The binder covers a patch of an SseB N-terminal domain-containing protein from Nocardia, where strands offer nonpolar side chains and exposed backbone, and flanking helices add aromatic and charged groups. All structures and binding outcomes here are computed, not measured.

Target sequence: MSDTDGRDTLRSEIHAFYAGFGQPEALQAAFRQAALFVPVTDEERVTISHLGGIDWLCAFTSIEEYARFMMTRGYLTEGGIEAEREYRYHTLSGWRLLDYAESRDQPTGVAVDIIGSTPMAFPPEVTE

Starting nanobody (VHH): EVQLAESGGGLVEPGGSLRLSCAASGRTIIDYPLGWGRQAPGKQRELVATIGLFGKARYVDSVKGRFTISRDNAKNTVYLQMNSLKPEDTAVYYCNATLRVMFGGTYDSWGQGTQVTVSS

In silico complex, binder last:
């Protein structure tokens, strides 16, 4: 199984956590290295979710997960022909996403494959 | 801002049934599994059931076969049908939205709670 973008490795580590066999260091390393699909709006703004006092940057391990999220949130409208508009996303590593999250004024983390069957959140670093 | 409002609690005899309802709202609430937790006197709050947007339900062992969670996505409402109630099910029941985090914890929002009392 070839994994030049790190997404398959990250999915495997997430599934290992859900199965009760996860290793935190391996999951964190896989996340930092993975090139994730990050949805953007027509105005080039990243997509945010919110829970527990934290803003969550939304990122995806596959086009399928990205498409499911976009359809569910209504970003890919079902208004007939407009439903064929081009999917807009960047590909960013988990470590770049964390760097961007750290630059924000609000406590911000990264939620991977949100709305999917095995979502996994990478919370903001604790500051002292 | 996530808001969760529970209803349906009450007093019931052992073996009886109750149905709890929770109205959930918030700009991004659709992103999260919804569920129910409970807290009995002197005990820690525990999740008892969760359900994702597409209907996948999960239960703790102590309620499997007796409780059924369901979700109405059009209304952002989650229900807990509780059958064959036992005195040990007595607790405050809280509606919940949750997100799993990498070190084995969760980030959660909880409602105000509704009392369920099972006694003769």
């Amino acid at each position: 199984m070839s994994d030049t973008d790190g997404r398959d490795t990250l999915r495997s580590e997430i599934h290992a956590f859900y199965a009760g066999f996860g290793q935190p260091e391996a999951l964190q390393a896989a996340f930092r290295q993975a090139a994730l699909f990050v949805p953007v709006t027509d105005e080039e703004r990243v997509t945010i979710s919110h829970l527990g006092g934290i803003d969550w940057l939304c990122a995806f391990t596959s086009i399928e997960e990205y498409a499911r999220f976009m359809m569910t949130r209504g970003y890919l409208t079902e208004g007939g022909i407009e439903a064929e508009r081009e999917y807009r996303y960047h590909t960013l590593s988990g470590w770049r996403l964390l760097d961007y999250a750290e630059s924000r004024d609000q406590p911000t983390g990264v939620a991977v494959d949100i709305i999917g069957s095995t979502p996994m959140a990478f919370p903001p670093e604790v500051t002292e | 801002e996530v808001q969760l409002a529970e209803s349906g609690g009450g007093l019931v005899e052992p073996g009886g049934s109750l149905r709890l309802s929770c109205a959930a709202s918030g700009r991004t609430i659709i992103d999260y599994p919804l569920g129910w937790g409970r807290q009995a006197p002197g005990k820690q709050r525990e999740l008892v059931a969760t359900i994702g947007l597409f209907g996948k339900a999960r239960y703790v062992d102590s309620v499997k076969g007796r409780f059924t969670i369901s979700r109405d996505n059009a209304k952002n409402t989650v229900y807990l049908q509780m059958n064959s109630l036992k005195p040990e099910d007595t607790a405050v029941y809280y509606c919940n939205a949750t997100l799993r985090v990498m070190f084995g914890g969760t980030y959660d929002s909880w409602g105000q709670g509704t009392q369920v009392t099972v006694s003769s």

Numbering runs sequentially along each chain, without an antibody scheme. Each step edits the binder's best design so far, called the reference.

## Step 1: I30E and R58K

Ile30 in CDR1 rests on target Thr72, and Arg58 in CDR2 grazes target Ser117. The variant's predicted affinity sinks far below the reference, with no reliable pose. Putting a charge at a nonpolar contact may be costly, but either edit could be responsible.

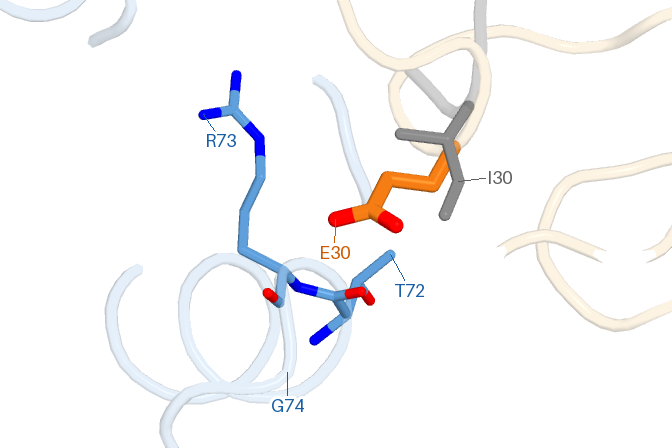
I30E near target Thr72 and Arg73, with the old side chain gray, the new one orange and target residues blue. Only one of the repeated predictions is pictured each time, with dashes for its possible hydrogen bonds; the text follows the consensus of the predictions, so the two can differ.

## Step 2: T28F

Thr28 in CDR1 touches target Ser49 and hydrogen-bonds to the His50 backbone. The edited binder is predicted to bind more strongly and becomes the reference. Phe28 lies against target Ile48, Ser49, His50 and Arg73, while binder Arg58 picks up target Tyr18. The ring's broader contact probably outweighs the lost hydrogen bond.

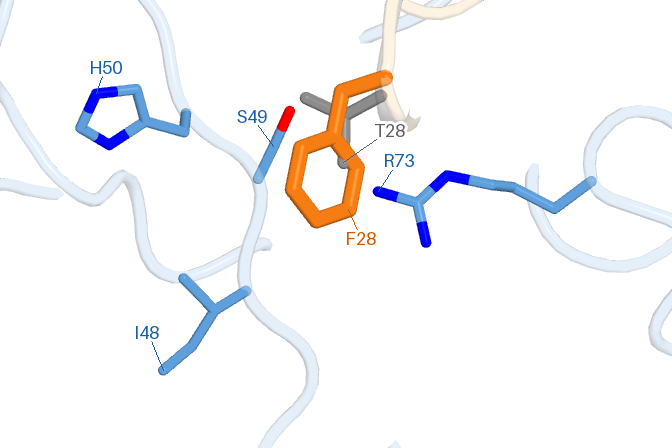
T28F beside target Ile48, Ser49, His50 and Arg73.

## Step 3: Y32F

Tyr32 in CDR1 hydrogen-bonds to target Ser49 and the His50 backbone, and sits against His50, Leu51 and Ile114. Against the target, the variant is predicted to perform on par with the reference, so Tyr32 stays. Phenylalanine keeps the packing and adds target Trp56, perhaps offsetting the missing hydroxyl.

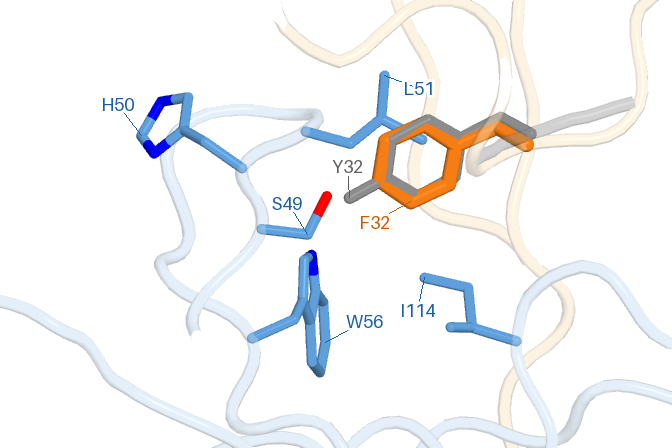
Y32F among target His50, Leu51, Trp56 and Ile114.

## Step 4: R58K

Arg58 now leans on target Tyr18. With R58K, predicted binding weakens. Lysine finds no lasting contact despite carrying the same charge, which suggests that arginine's flat end or longer reach is useful here.

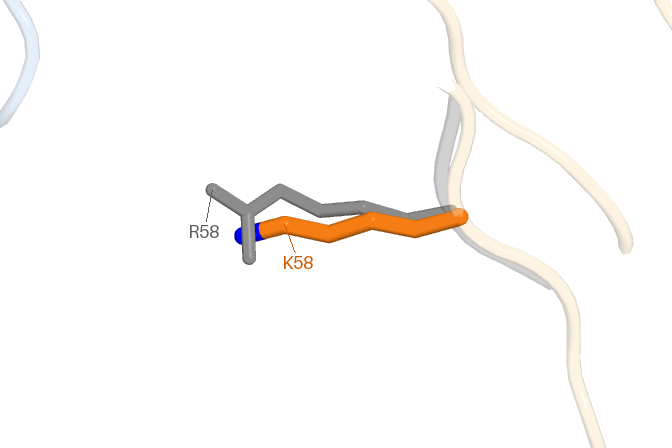
R58K, with the old binder laid onto the new pose and no target residue close enough to draw.

## Step 5: L99M and D108R

In CDR3, Leu99 sits against target Trp56 and Ala121, while Asp108 skims Leu51 and Gly52. With both edits, the binder's modelled hold loosens sharply. No dependable pose emerges, so the reshaped hydrophobic contact and the charge reversal both remain suspects.

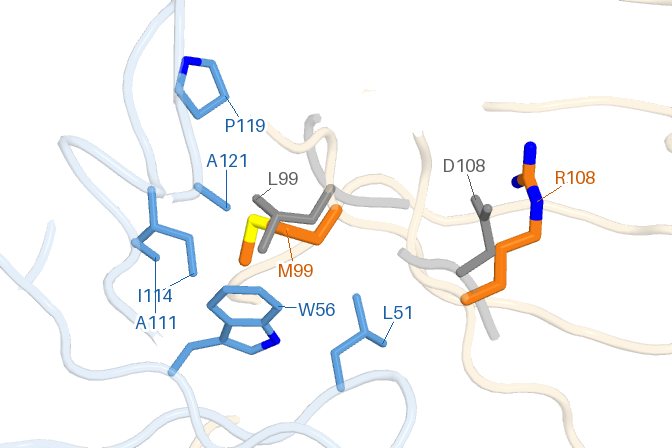
L99M and D108R with target Leu51, Trp56 and Ala121.

## Step 6: F28G

Phe28 covers target Ile48, Ser49, His50 and Arg73. The F28G variant is predicted to bind the target worse. Glycine has no side chain and keeps no consistent contact, supporting the idea that this position benefits from covering surface.

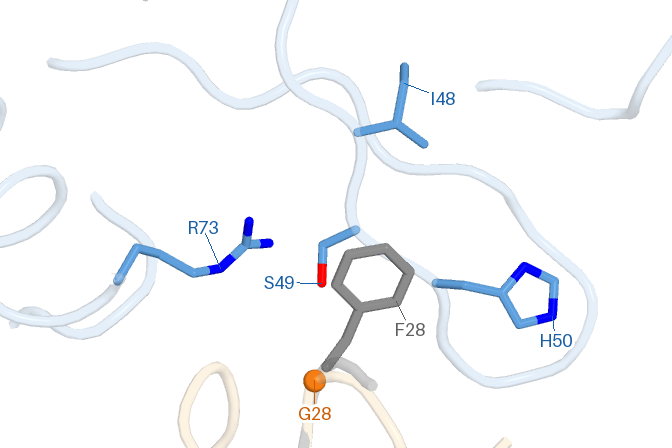
F28G beside target Ile48, Ser49, His50 and Arg73.

## Step 7: D108N and S109D

Both CDR3 residues brush target Leu51, and Asp108 also brushes Gly52. The variant's predicted affinity rises above the reference, and both edits carry forward. Asn108 stays peripheral, while Asp109 settles against target Leu51 and hydrogen-bonds to the Gly52 backbone. That bond is a plausible cause, though neither edit is tested alone.

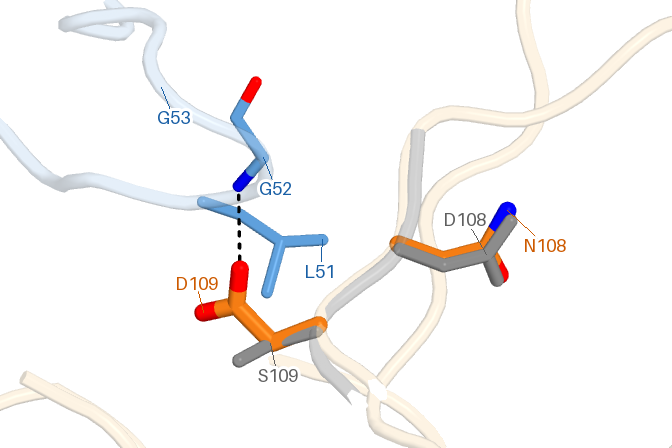
D108N and S109D near target Leu51, Gly52 and Gly53.

## Step 8: D31I and D109Y

Asp31 in CDR1 forms a salt bridge with target Arg73, hydrogen-bonds to Ser49 and touches Ile114. Binder Asp109 engages target Leu51 and Gly52. This binder is predicted to bind far more weakly than the reference and cannot be placed reliably. Removing two bonded carboxylates probably explains it, though their shares are unknown.

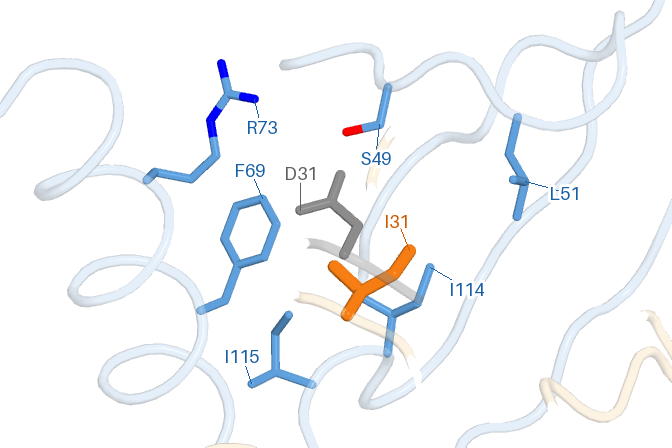
D31I among target Ser49, Arg73 and Ile114.

## Step 9: A97V

Ala97, at the base of CDR3, only just reaches target Leu51. Against the target, the variant is expected to perform worse than the reference. Valine meets Leu51 more fully, but binder Asp109 loses its bond to target Gly52, and binder Ile30 loses contact with target Leu76. The extra bulk may nudge the binder out of position.

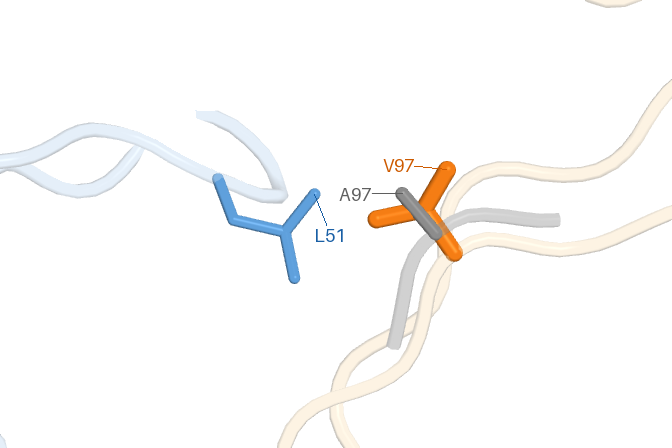
A97V next to target Leu51.

## Step 10: F28T and N108E

Phe28 lies on target Ser49, His50 and Arg73, and binder Asn108 grazes target Leu51 and Gly52. With these edits, the predicted hold loosens greatly, leaving no trustworthy pose. The lost ring, the new negative charge beside binder Asp109, or both could be at work.

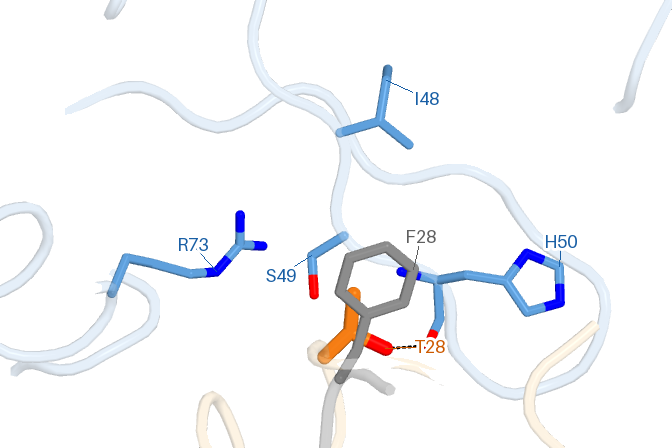
F28T, from the paired edits, near target Ser49, His50 and Arg73.

## Step 11: F28T

This time only Phe28 changes, starting from the same contacts. The variant is predicted to bind the target worse. Thr28 hydrogen-bonds to target Ser49 and the His50 backbone, while binder Arg58 loses a bond to the target's Ser117 backbone. Polar bonds again seem a poor trade for the ring, and the milder drop suggests that N108E adds its own penalty in step 10.

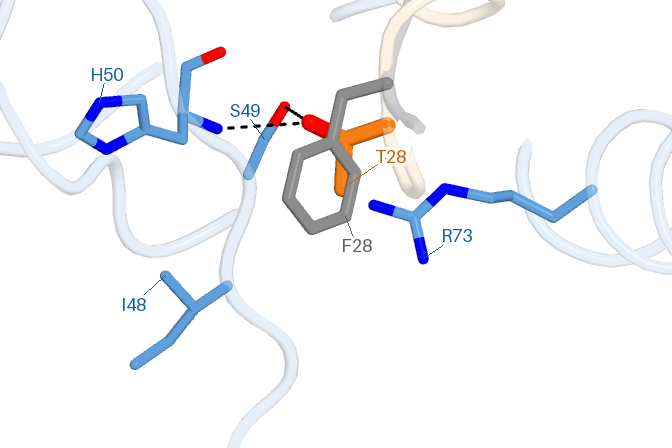
F28T alone near target Ile48, Ser49, His50 and Arg73.

## Step 12: Y32W

Tyr32 fits against target His50, Leu51 and Ile114, with hydrogen bonds to Ser49 and the His50 backbone. The Y32W variant is predicted to bind far worse, and its placement is uncertain. Since phenylalanine is tolerated, the larger indole probably does not fit.

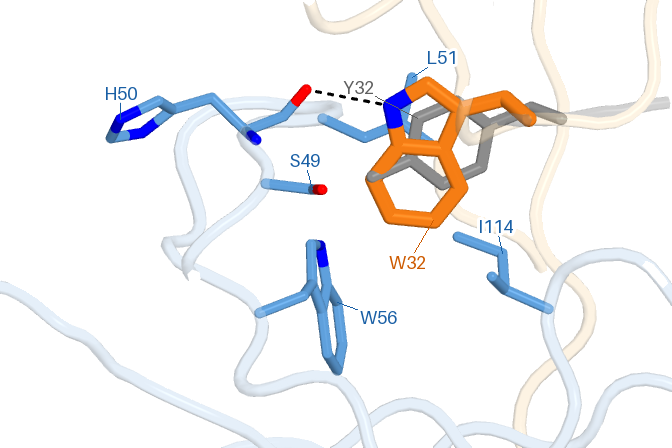
Y32W among target Ser49, His50, Leu51 and Ile114.

## Step 13: L99M

Leu99 rests on target Trp56 and Ala121. The variant's computed affinity falls below the reference. Methionine keeps both contacts and adds target Ala111, and binder Phe28 regains target Ile48. However, binder Arg58 loses target Tyr18 and Ser117, and binder Met102 loses target Leu27. Compact, branched leucine may seat the whole interface better.

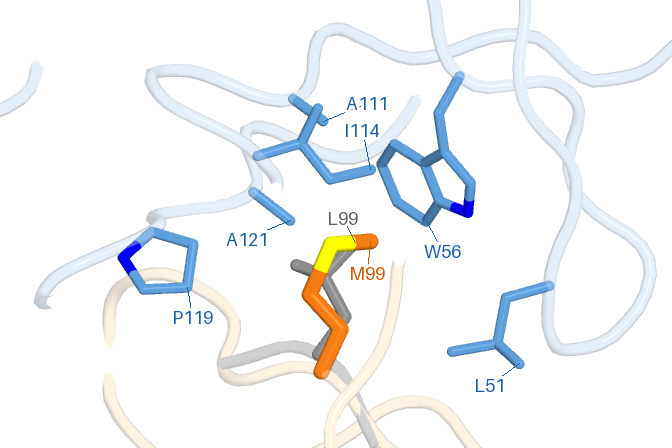
L99M near target Trp56, Ala111 and Ala121.

## Step 14: Y32M and V101F

Tyr32 bonds and packs along target Ser49 to Leu51, while Val101 in CDR3 skims target Met120, Ala121 and Pro123. This binder is expected to bind far more weakly than the reference, and no convincing pose appears. Losing the ring at binder position 32 is a reasonable suspect, but V101F may contribute.

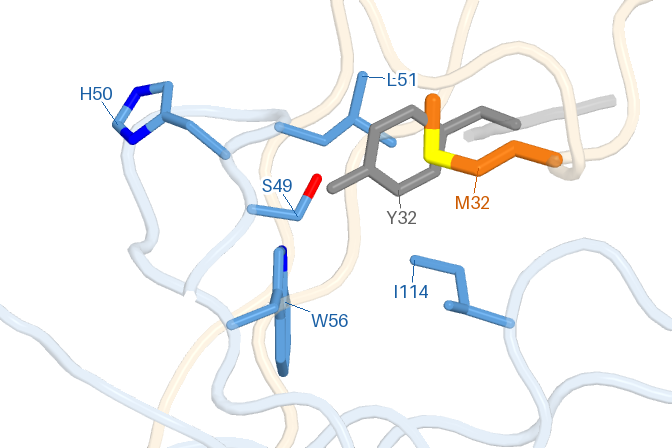
Y32M laid onto the earlier design's pose, near target Ser49, His50 and Leu51.

## Step 15: D109M

Asp109 touches target Leu51 and hydrogen-bonds to the Gly52 backbone. Against the target, the variant is predicted to perform far worse than the reference. Methionine touches both residues without making that bond, and binder Glu1 gains a hydrogen bond to target His50. The polar contact at 109 probably matters, though the contacts hardly explain so large a drop.

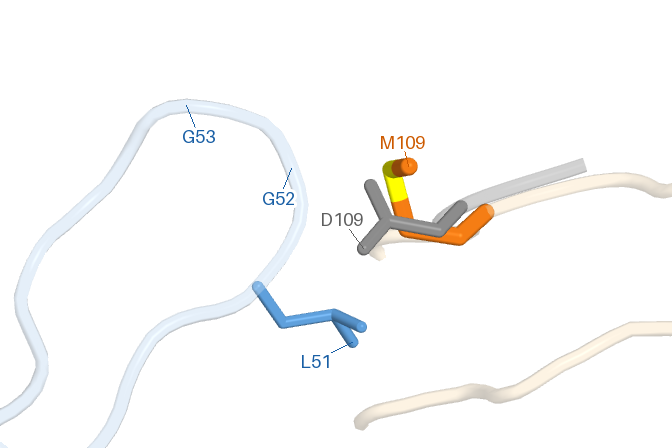
D109M beside target Leu51, Gly52 and Gly53.

## Step 16: V101F and M102W

Val101 lightly touches target Met120, Ala121 and Pro123. Its CDR3 neighbour Met102 lies against target Pro24, Leu27, Gln28 and Phe122, with a backbone hydrogen bond to Ala121. With both edits, predicted binding weakens. Phe101 presses on target Ala121 and Pro123, and binder Trp102 adds target Met120. Binder Pro33 gains target Pro119, while binder Arg100 loses Met120. These mostly added contacts do not explain the decline.

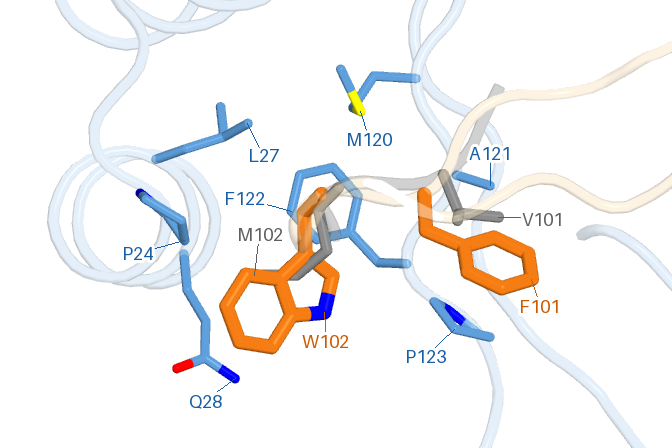
V101F and M102W with target Leu27, Met120, Phe122 and Pro123.

## Step 17: R58Y

Arg58 leans on target Tyr18 and hydrogen-bonds to the Ser117 backbone. With R58Y, the modelled hold is essentially unchanged, so arginine stays. Tyrosine only brushes those residues, so neither the charge nor the bond looks essential. A flat group, which lysine lacks, may be enough.

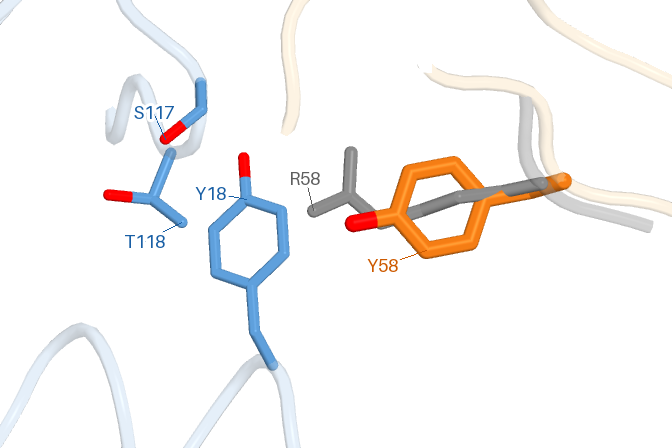
R58Y near target Tyr18, Ser117 and Thr118.

## Step 18: M102W

Met102, between target Phe122 and the helix bearing Pro24, Leu27 and Gln28, now changes alone. The variant is predicted to bind the target better and becomes the reference. Trp102 keeps those contacts and the backbone bond, and adds target Met120. Binder Phe103 gains target Pro123, while binder Tyr32 and Arg100 lose target Ile114 and Met120, respectively. The indole probably fills this largely nonpolar site better, which points to V101F as the liability in step 16.

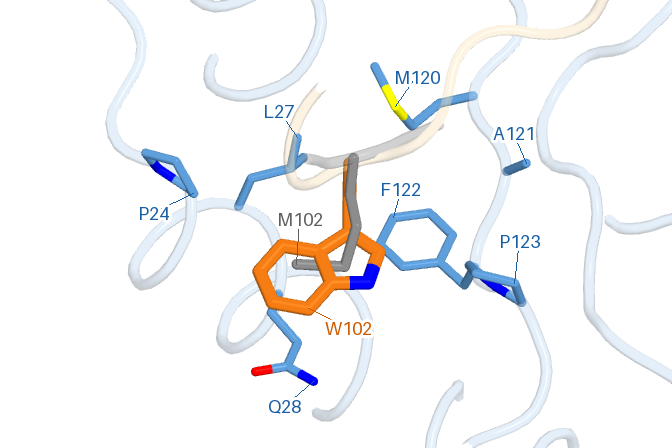
M102W among target Pro24, Leu27, Gln28, Met120 and Phe122.

## What this target wants

The best design carries T28F, M102W, D108N and S109D. It has a confidently modelled interface and is predicted to bind far better than the start.

Final sequence: EVQLAESGGGLVEPGGSLRLSCAASGRFIIDYPLGWGRQAPGKQRELVATIGLFGKARYVDSVKGRFTISRDNAKNTVYLQMNSLKPEDTAVYYCNATLRVWFGGTYNDWGQGTQVTVSS

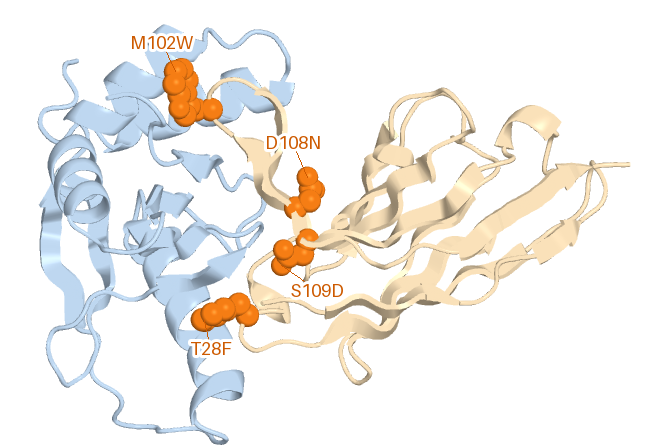
The final complex, with the target pale blue, the binder pale orange and the changed side chains as orange spheres.

In CDR1, the predictions favor phenylalanine at 28 and tyrosine or phenylalanine at 32, along the target strand from Ile48 to Leu51. Binder Ile30 and Asp31, which meet target Thr72 and Arg73, look worth keeping, although they change only in paired edits.

In CDR3, they favor small alanine at 97, leucine at 99, bulky tryptophan at 102 and aspartate at 109 to bond with the target's Gly52 backbone. The backbones of binder residues 100 and 102 pair with target Ala121. Binder Phe54 and Tyr107 add packing but go untested.

The predictions argue against tryptophan at 32, lysine at 58, valine at 97 and methionine at 99 or 109. Less directly, they also disfavor phenylalanine at 101 and arginine or glutamate at 108.